The surface that the binder covers in this tutorial is made of strands, loops and a little helix, with both greasy and charged side chains. It belongs to the RNA polymerase Rpb7-like N-terminal domain-containing protein of Palpitomonas bilix, and the binder is a 113-residue nanobody. Every structure here is computed, and every effect on binding is judged from those models, with nothing measured.

The target sequence is: MFFVVKIRRSFVVPPKELHESLDQFIEEKLRSEVEGTCSARYGYILAMVEFEKNGPGKYQQGTGNIEYSITYEALVFRPFKGEVVDCVVENVTPMGFHGSVGPLRLFVNMEAADFDFNPTLKTYSSIDGVEIKKGSEVRVRLFGLNFSKDGYSAVASMTDDFLGVMTSG

The starting nanobody is: EVQLVESGGGVVQPGGSLRLSCVASRITFGDSLMAWYRQTPGNQRDWLATILTGGYQAYADSVKGRFTVSRDNAKNTVYLQMNSLRPEDTALYYCRDLKQGYWGQGTLVTVSS

Predicted complex (target, then binder):
Amino acid sequence: MFFVVKIRRSFVVPPKELHESLDQFIEEKLRSEVEGTCSARYGYILAMVEFEKNGPGKYQQGTGNIEYSITYEALVFRPFKGEVVDCVVENVTPMGFHGSVGPLRLFVNMEAADFDFNPTLKTYSSIDGVEIKKGSEVRVRLFGLNFSKDGYSAVASMTDDFLGVMTSG
Amino acid sequence: EVQLVESGGGVVQPGGSLRLSCVASRITFGDSLMAWYRQTPGNQRDWLATILTGGYQAYADSVKGRFTVSRDNAKNTVYLQMNSLRPEDTALYYCRDLKQGYWGQGTLVTVSS
């Protein structure tokens, strides 16, 4: 789920930024462009850890810009099918509940679960007194992933051993 | 509109501890990727730590083992516990909502003998 990855990209610098603070300019601009973004390959970029220029750059005739090849290391949040995650319940419906793990949104189908749905309280309750409601913490396994322009979403299950509602502590 | 307010900065001697707080004013706190950064004069903001819902967290190598990030979703608050402080930790500390891109105003930490 959490990874440190190396990402290569180009970065164009205008002539007015070619001074002693060039690396500070590149780092600040690059960080603002990548941190918090999501891609299908890398997931969510949580932080840029460091960067380096891959050589002296290429001068662009006509504009005076310099194009650098940049490699940066980033800490990413990238969900994978089969992972066990701890989510927070955001919304409860008759079909199941929606949860989140930071930016990852997921759905757990409850139609075959040993829980009774209360539509007035918007809760699931078991005969053992276990309750699922908005704010509950639930351990689930991801069994399907989808990526869209809004980021990652998933379908998950809590039916395997060691999954389900988490007690405090 | 998200408003982030940091607090808890101050003056502390080397080896001391401080706990910073960041209070978010908007309800979508549960979806947020909350992070801490710091900035010294003439330098850019350095990433320190990120915390997600579900207790997932990550740290920069420079602070790993000394700083701890935590969150209290009931209070819409993120904390940064800073232990074993060094003069190099003197900086303006910011919290950030990475998903929405918002920054707080910062809180100053000074570590001096």

Residues are numbered sequentially along each chain, without an antibody numbering scheme. Each step makes substitutions in the template, meaning the best nanobody so far, and compares the variant with it.

How would you tag the G54->D variant, altered in CDR2: better, worse or tie?

Prediction: Worse. Neither the starting nanobody nor this variant settles into a reliable pose, so contacts cannot explain the decline. The starting design remains the template.

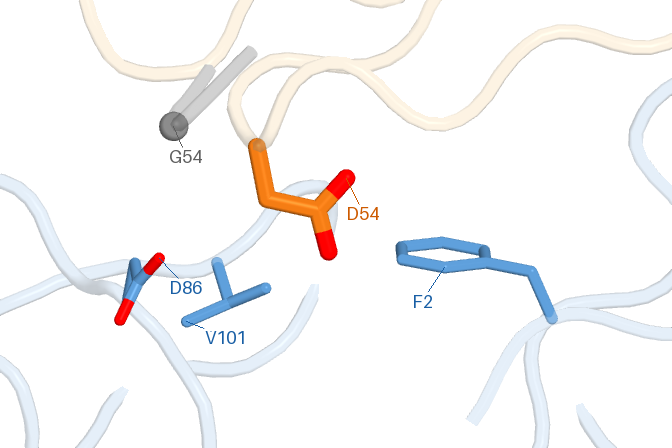
G54->D with target F2, D86 and V101, with the old side chain gray, the new one orange and target residues blue. Throughout, dashed lines are the polar contacts of just the one model drawn; the text follows the consensus of the predictions, so the two can differ.

If T53->D is made next door in CDR2, does binding to the target suffer?

Prediction: Yes, it suffers. Aspartate replaces a small, partly nonpolar side chain with a negative charge. Again there is no dependable pose before or after to show why that hurts, and the substitution is dropped.

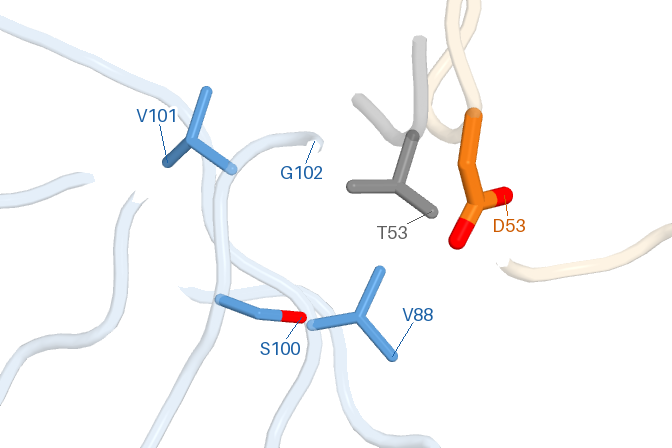
T53->D with target V88, S100, V101 and G102.

If the binder carries D31->N in CDR1 and T50->R in CDR2, does its binding get stronger?

Prediction: No, it weakens instead. The pair removes a negative charge and adds a long, positive side chain. The binder's placement stays uncertain, and neither substitution can be blamed individually. Both are left behind.

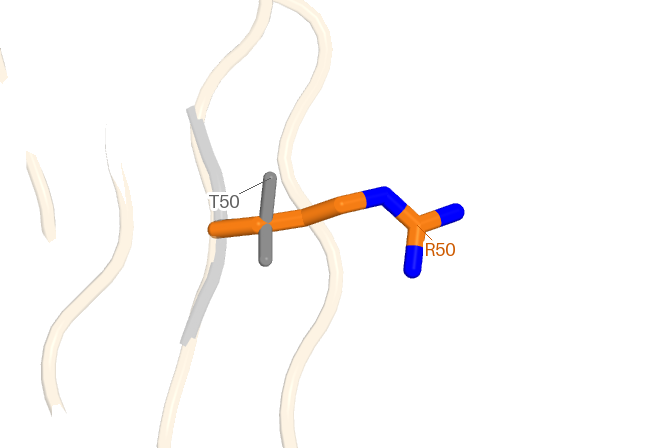
T50->R, with the old binder laid onto the new pose and no target residue near enough to draw.

Does G55->S, in CDR2, reduce binding to the target?

Prediction: No, it increases it. A credible pose now appears, in which the new serine just grazes the target's D86 and E137. Such light contact hardly explains the gain, though replacing a flexible glycine may also steady the loop. S55 joins the template.

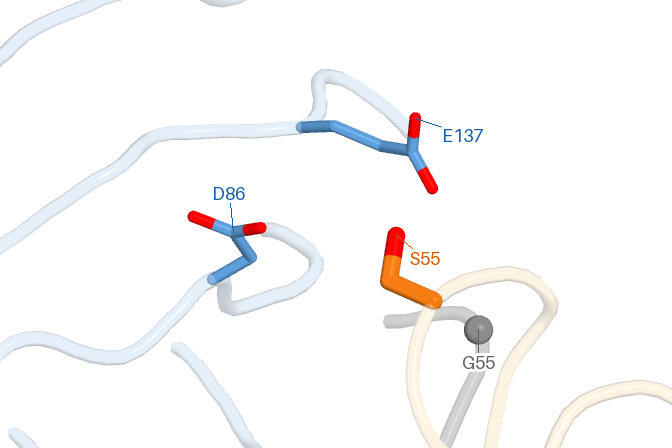
G55->S with target D86 and E137.

Claim: adding G54->S in CDR2 makes a better binder than the template. Agree or disagree?

Prediction: Agree, it binds better. The glycine has no consistent partner, whereas serine forms a hydrogen bond with target E137. A small, neutral hydroxyl suits a carboxylate neighbor, which may also be why aspartate fares poorly at this position.

The interface shifts elsewhere too. Binder L33, L52 and T53 gain contact with target L46, P103 and V101, respectively. Binder A58 eases away from target L75, binder L98 leaves target L46, and a backbone hydrogen bond between binder R45 and target R31 disappears. The new hydrogen bond may therefore be only part of the benefit. S54 is carried forward.

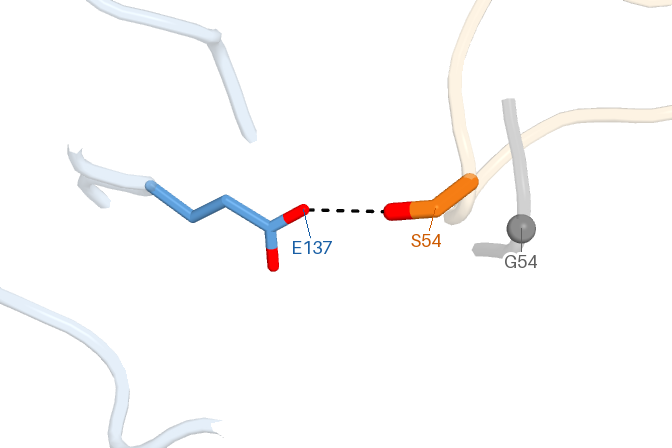
G54->S with target E137.

Which tag fits the variant with L33->T in CDR1 and Y56->W in CDR2: better, worse or tie?

Prediction: Worse, by a wide margin. In the template, binder L33 rests against target L46 and P103. Binder Y56 nestles among target M1, F2, D86 and V101 and hydrogen bonds to the D86 backbone. The variant has no trustworthy pose. Threonine offers less greasy surface, and tryptophan is bulkier and lacks the hydroxyl, so either could be responsible. The template keeps L33 and Y56.

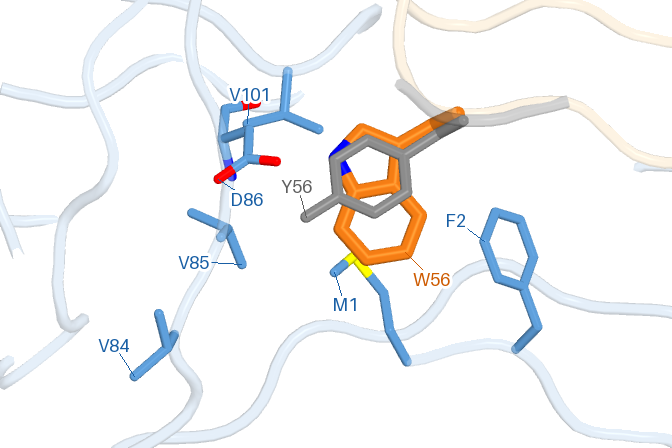
Y56->W, laid onto the earlier design's pose, with target M1, F2, D86 and V101.

If L52->V and S55->A are made together in CDR2, does binding suffer?

Prediction: No, it holds steady. Binder L52 lies against target F2, F77, V101, G102 and P103, while the shorter valine reaches only F2 and F77. Alanine at 55 gives up the serine's hydrogen bond to target D86 and merely brushes that residue. Binder S54 also loses its bond to target E137, and binder Y56 its packing against target D86.

In return, binder T50 and L98 meet target L46, binder A58 meets target F2, and binder K99 moves away from the like charge of target R105. These gains may offset the losses. With no net advantage, the template stays as it is.

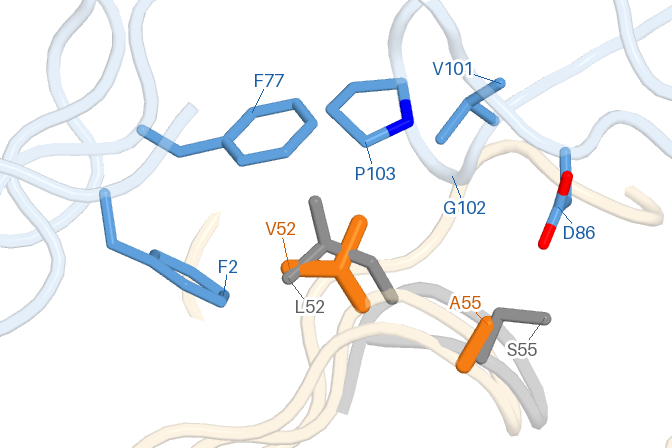
L52->V and S55->A with target F2, F77, D86, V101, G102 and P103.

If the binder carries L98->F in CDR3, does it grip the target more strongly?

Prediction: No, binding weakens sharply. The leucine sits against target E35 and G36, and with phenylalanine the model no longer places the binder reliably. Both side chains are hydrophobic, so shape is the likely problem: a rigid ring may not fit so close to the target's backbone. L98 stays.

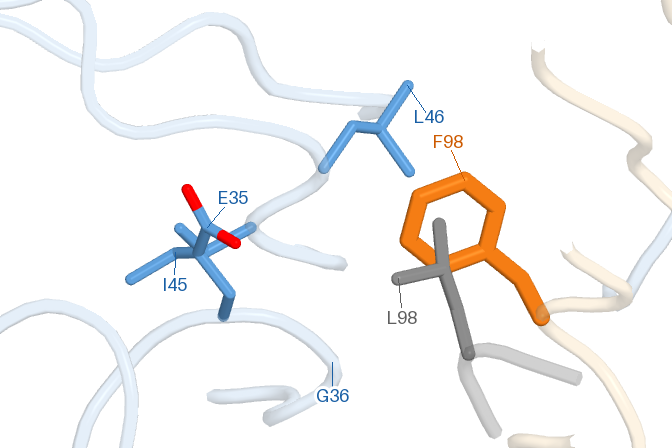
L98->F with target E35, G36, I45 and L46.

Do D31->F in CDR1 and A58->M in CDR2 together reduce binding?

Prediction: No, they increase it. Binder A58 only skims target L46 and L75, whereas the longer methionine settles against target F2 and L75. Binder T50 and L52 also gain contact with target L46. Meanwhile, binder position 31 loses its salt bridge to target R105, and the phenylalanine finds no regular partner.

Fuller packing on the nonpolar patch is a plausible source of the gain, but the two substitutions are not tested separately. Both enter the template.

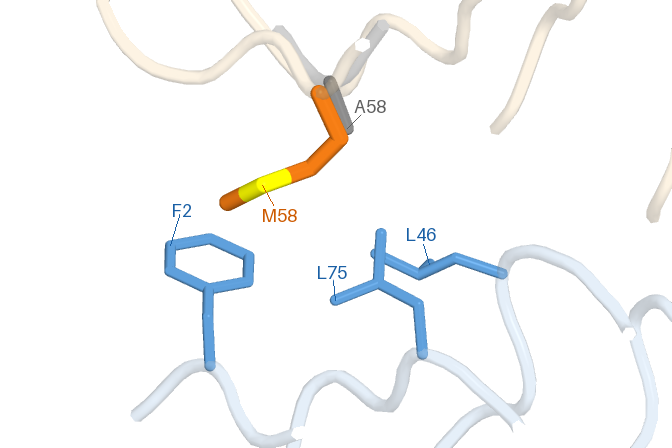
A58->M with target F2, L46 and L75.

Claim: the Y56->V variant, changed in CDR2, is a better binder than the template. Agree or disagree?

Prediction: Disagree; it binds far worse. The tyrosine spans target M1, F2, D86 and V101 and makes a hydrogen bond to the D86 backbone. With valine, no convincing pose remains. This substitution is made alone, so it shows that the model depends on position 56, probably for the tyrosine's reach, its hydrogen bonding or both. Y56 is retained.

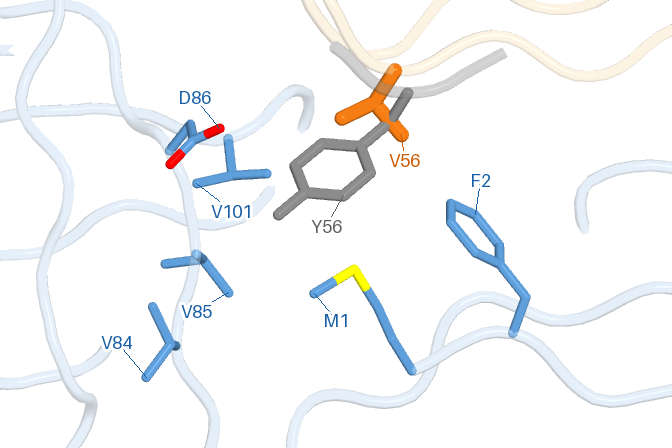
Y56->V with target M1, F2, D86 and V101.

Is L52->S, in CDR2, best tagged better, worse or tie?

Prediction: Much worse. Binder L52 now touches target F2, L46, F77, G102 and P103, a largely nonpolar cluster, and serine leaves the complex without a settled arrangement. Since valine is tolerated in an earlier pair, the site appears to need hydrophobic bulk, though not necessarily leucine. The template is unchanged.

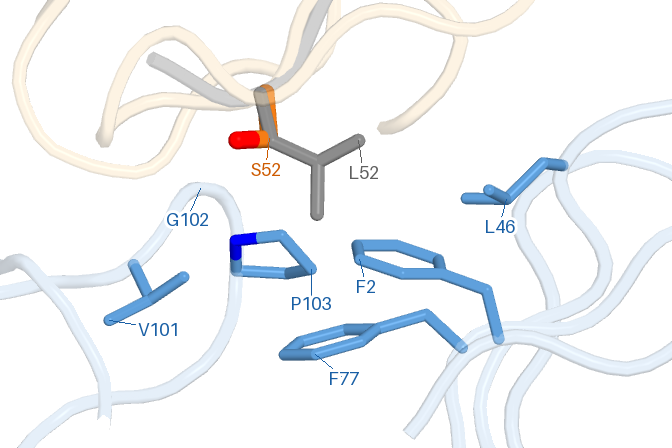
L52->S, laid onto the earlier design's pose, with target F2, L46, F77, G102 and P103.

If T50->N and L52->D are both made in CDR2, does binding suffer?

Prediction: Yes, severely. Binder T50 leans on target L46 and hydrogen bonds to its backbone, while binder L52 fills the greasy cluster beside it. The variant cannot be positioned with confidence. Burying a charge at 52 would be costly, which fits the serine result, but the asparagine's share is unknown. Neither is kept.

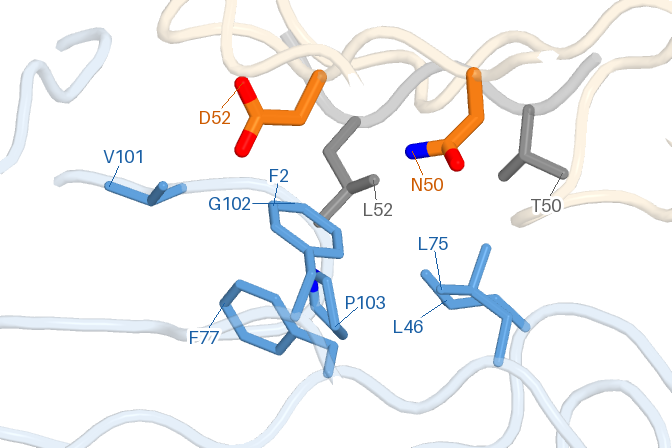
T50->N and L52->D with target F2, L46, L75, F77 and P103.

If the binder carries S32->N in CDR1, does binding get stronger?

Prediction: No, it stays about the same. Serine and asparagine both rest on target G102, and the larger amide finds no additional partner. The template keeps its serine.

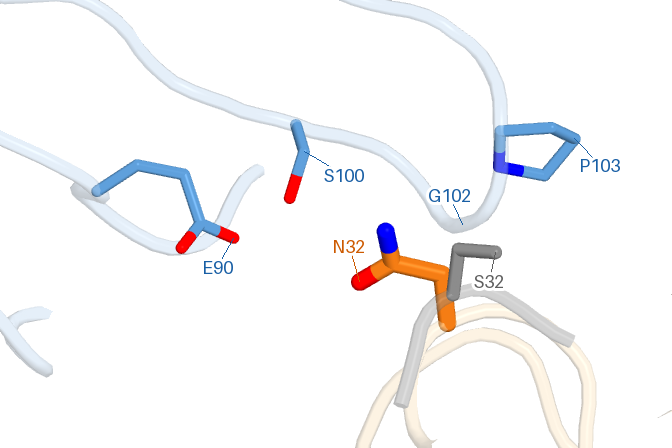
S32->N with target E90, S100, G102 and P103.

Does S32->G, at the same CDR1 position, reduce binding?

Prediction: No, binding holds. Contact with target G102 becomes faint, while binder F31 comes to lie against target R105. With glycine, serine and asparagine performing alike, the side chain at 32 seems to contribute little. S32 again remains.

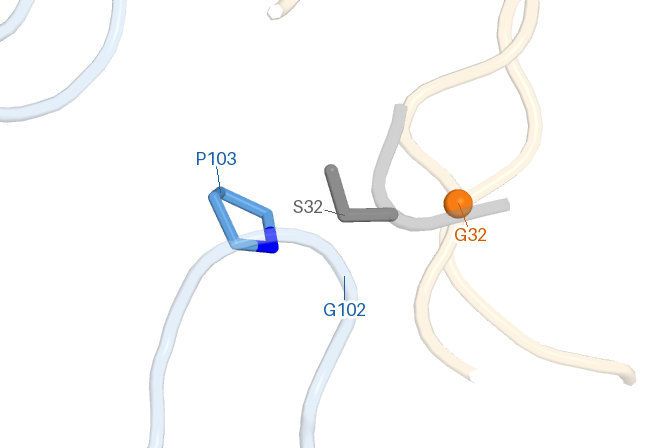
S32->G with target G102 and P103.

Claim: T53->W in CDR2 with K99->F in CDR3 improves on the template. Agree or disagree?

Prediction: Disagree; the variant binds far worse. Binder T53 contacts target V88 and V101, and binder K99 only just reaches target G36. In the variant, the nanobody docks differently, with W53 against target F2 and V101, and F99 against target L46, G102 and P103.

Those greasy contacts look attractive, but they use surface that the template already covers with L33, L52 and Y56. The rings may be displacing a better arrangement, though neither can be singled out. Both are discarded.

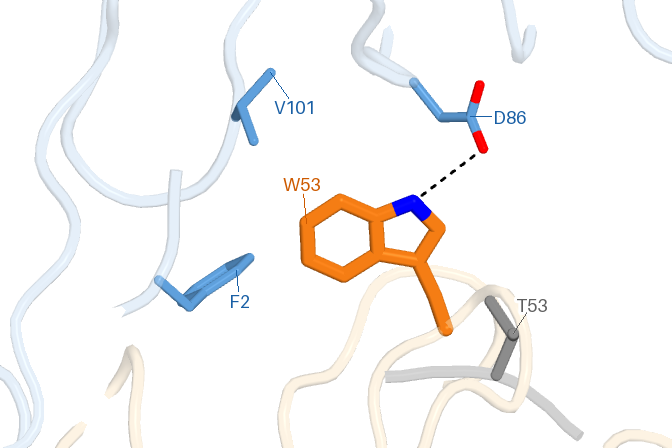
T53->W, with the old binder laid onto the new pose, showing target F2, D86 and V101.

What tag does S54->E in CDR2 earn: better, worse or tie?

Prediction: Worse, and greatly so. The serine's hydrogen bond partner is target E137, so glutamate would set one negative charge beside another. No reliable pose survives. Repulsion is a reasonable inference, and it agrees with the earlier aspartate at this position. S54 stays.

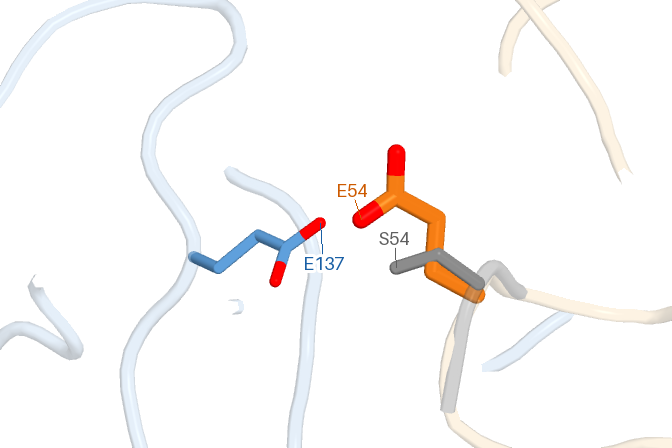
S54->E, laid onto the earlier design's pose, with target E137.

If M58->I is made in CDR2, does binding suffer?

Prediction: No, it is about equal. Isoleucine meets target F2 and L75 just as methionine does, although binder T50 loses its packing against target L46. The site seems to accept either sizeable aliphatic side chain, and the template keeps M58.

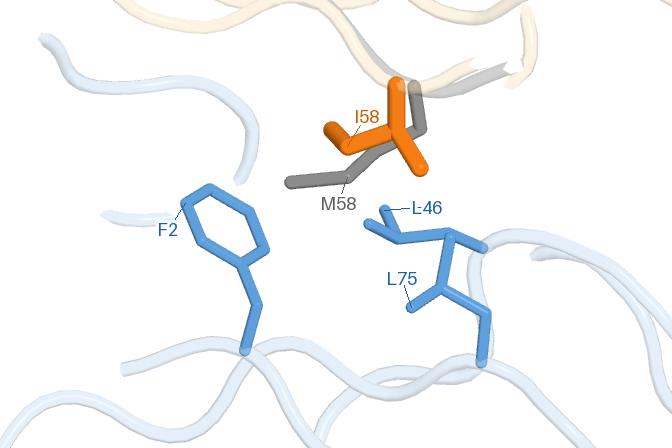
M58->I with target F2, L46 and L75.

The best design overall carries D31->F, G54->S, G55->S and A58->M. It is predicted to bind far better than the starting nanobody, with moderate confidence in the modelled interface.

Its sequence is: EVQLVESGGGVVQPGGSLRLSCVASRITFGFSLMAWYRQTPGNQRDWLATILTSSYQMYADSVKGRFTVSRDNAKNTVYLQMNSLRPEDTALYYCRDLKQGYWGQGTLVTVSS

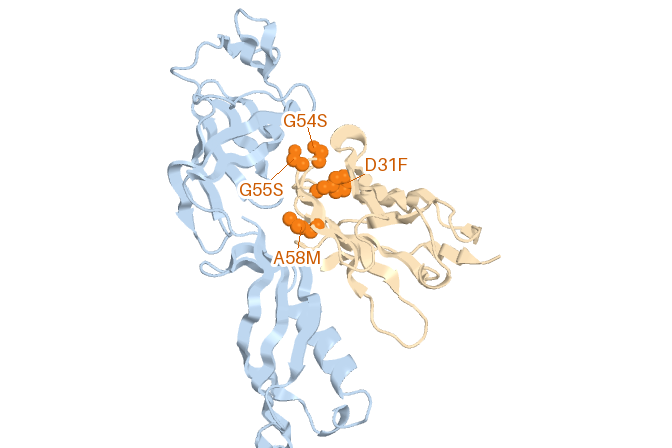
The whole final complex, with the target pale blue, the binder pale orange and side chains that differ from the start as orange spheres.

The predictions favor a binder that covers the target's nonpolar patch, mainly with CDR2. They favor an aliphatic side chain at binder 52 against target F2, L46, F77 and P103, methionine or isoleucine at 58 against target F2 and L75, and tyrosine at 56 reaching target M1, F2, V101 and the D86 backbone. Binder L33, T50 and T53 extend this coverage, although their individual importance is less certain.

Facing target E137 and D86, the models prefer small, neutral residues at binder 54 and 55, with serine supplying hydrogen bonds. Other modelled contacts are never varied: binder Y37 hydrogen bonds to target E35, binder R96 forms a salt bridge with that same glutamate, binder Q44 hydrogen bonds to target E27, and binder W47 lies on target A47 and L75.

Binder position 32 appears forgiving. The predictions argue against acidic residues at 53 or 54, polar residues at 52, valine at 56, phenylalanine at 98, and large rings introduced together at 53 and 99.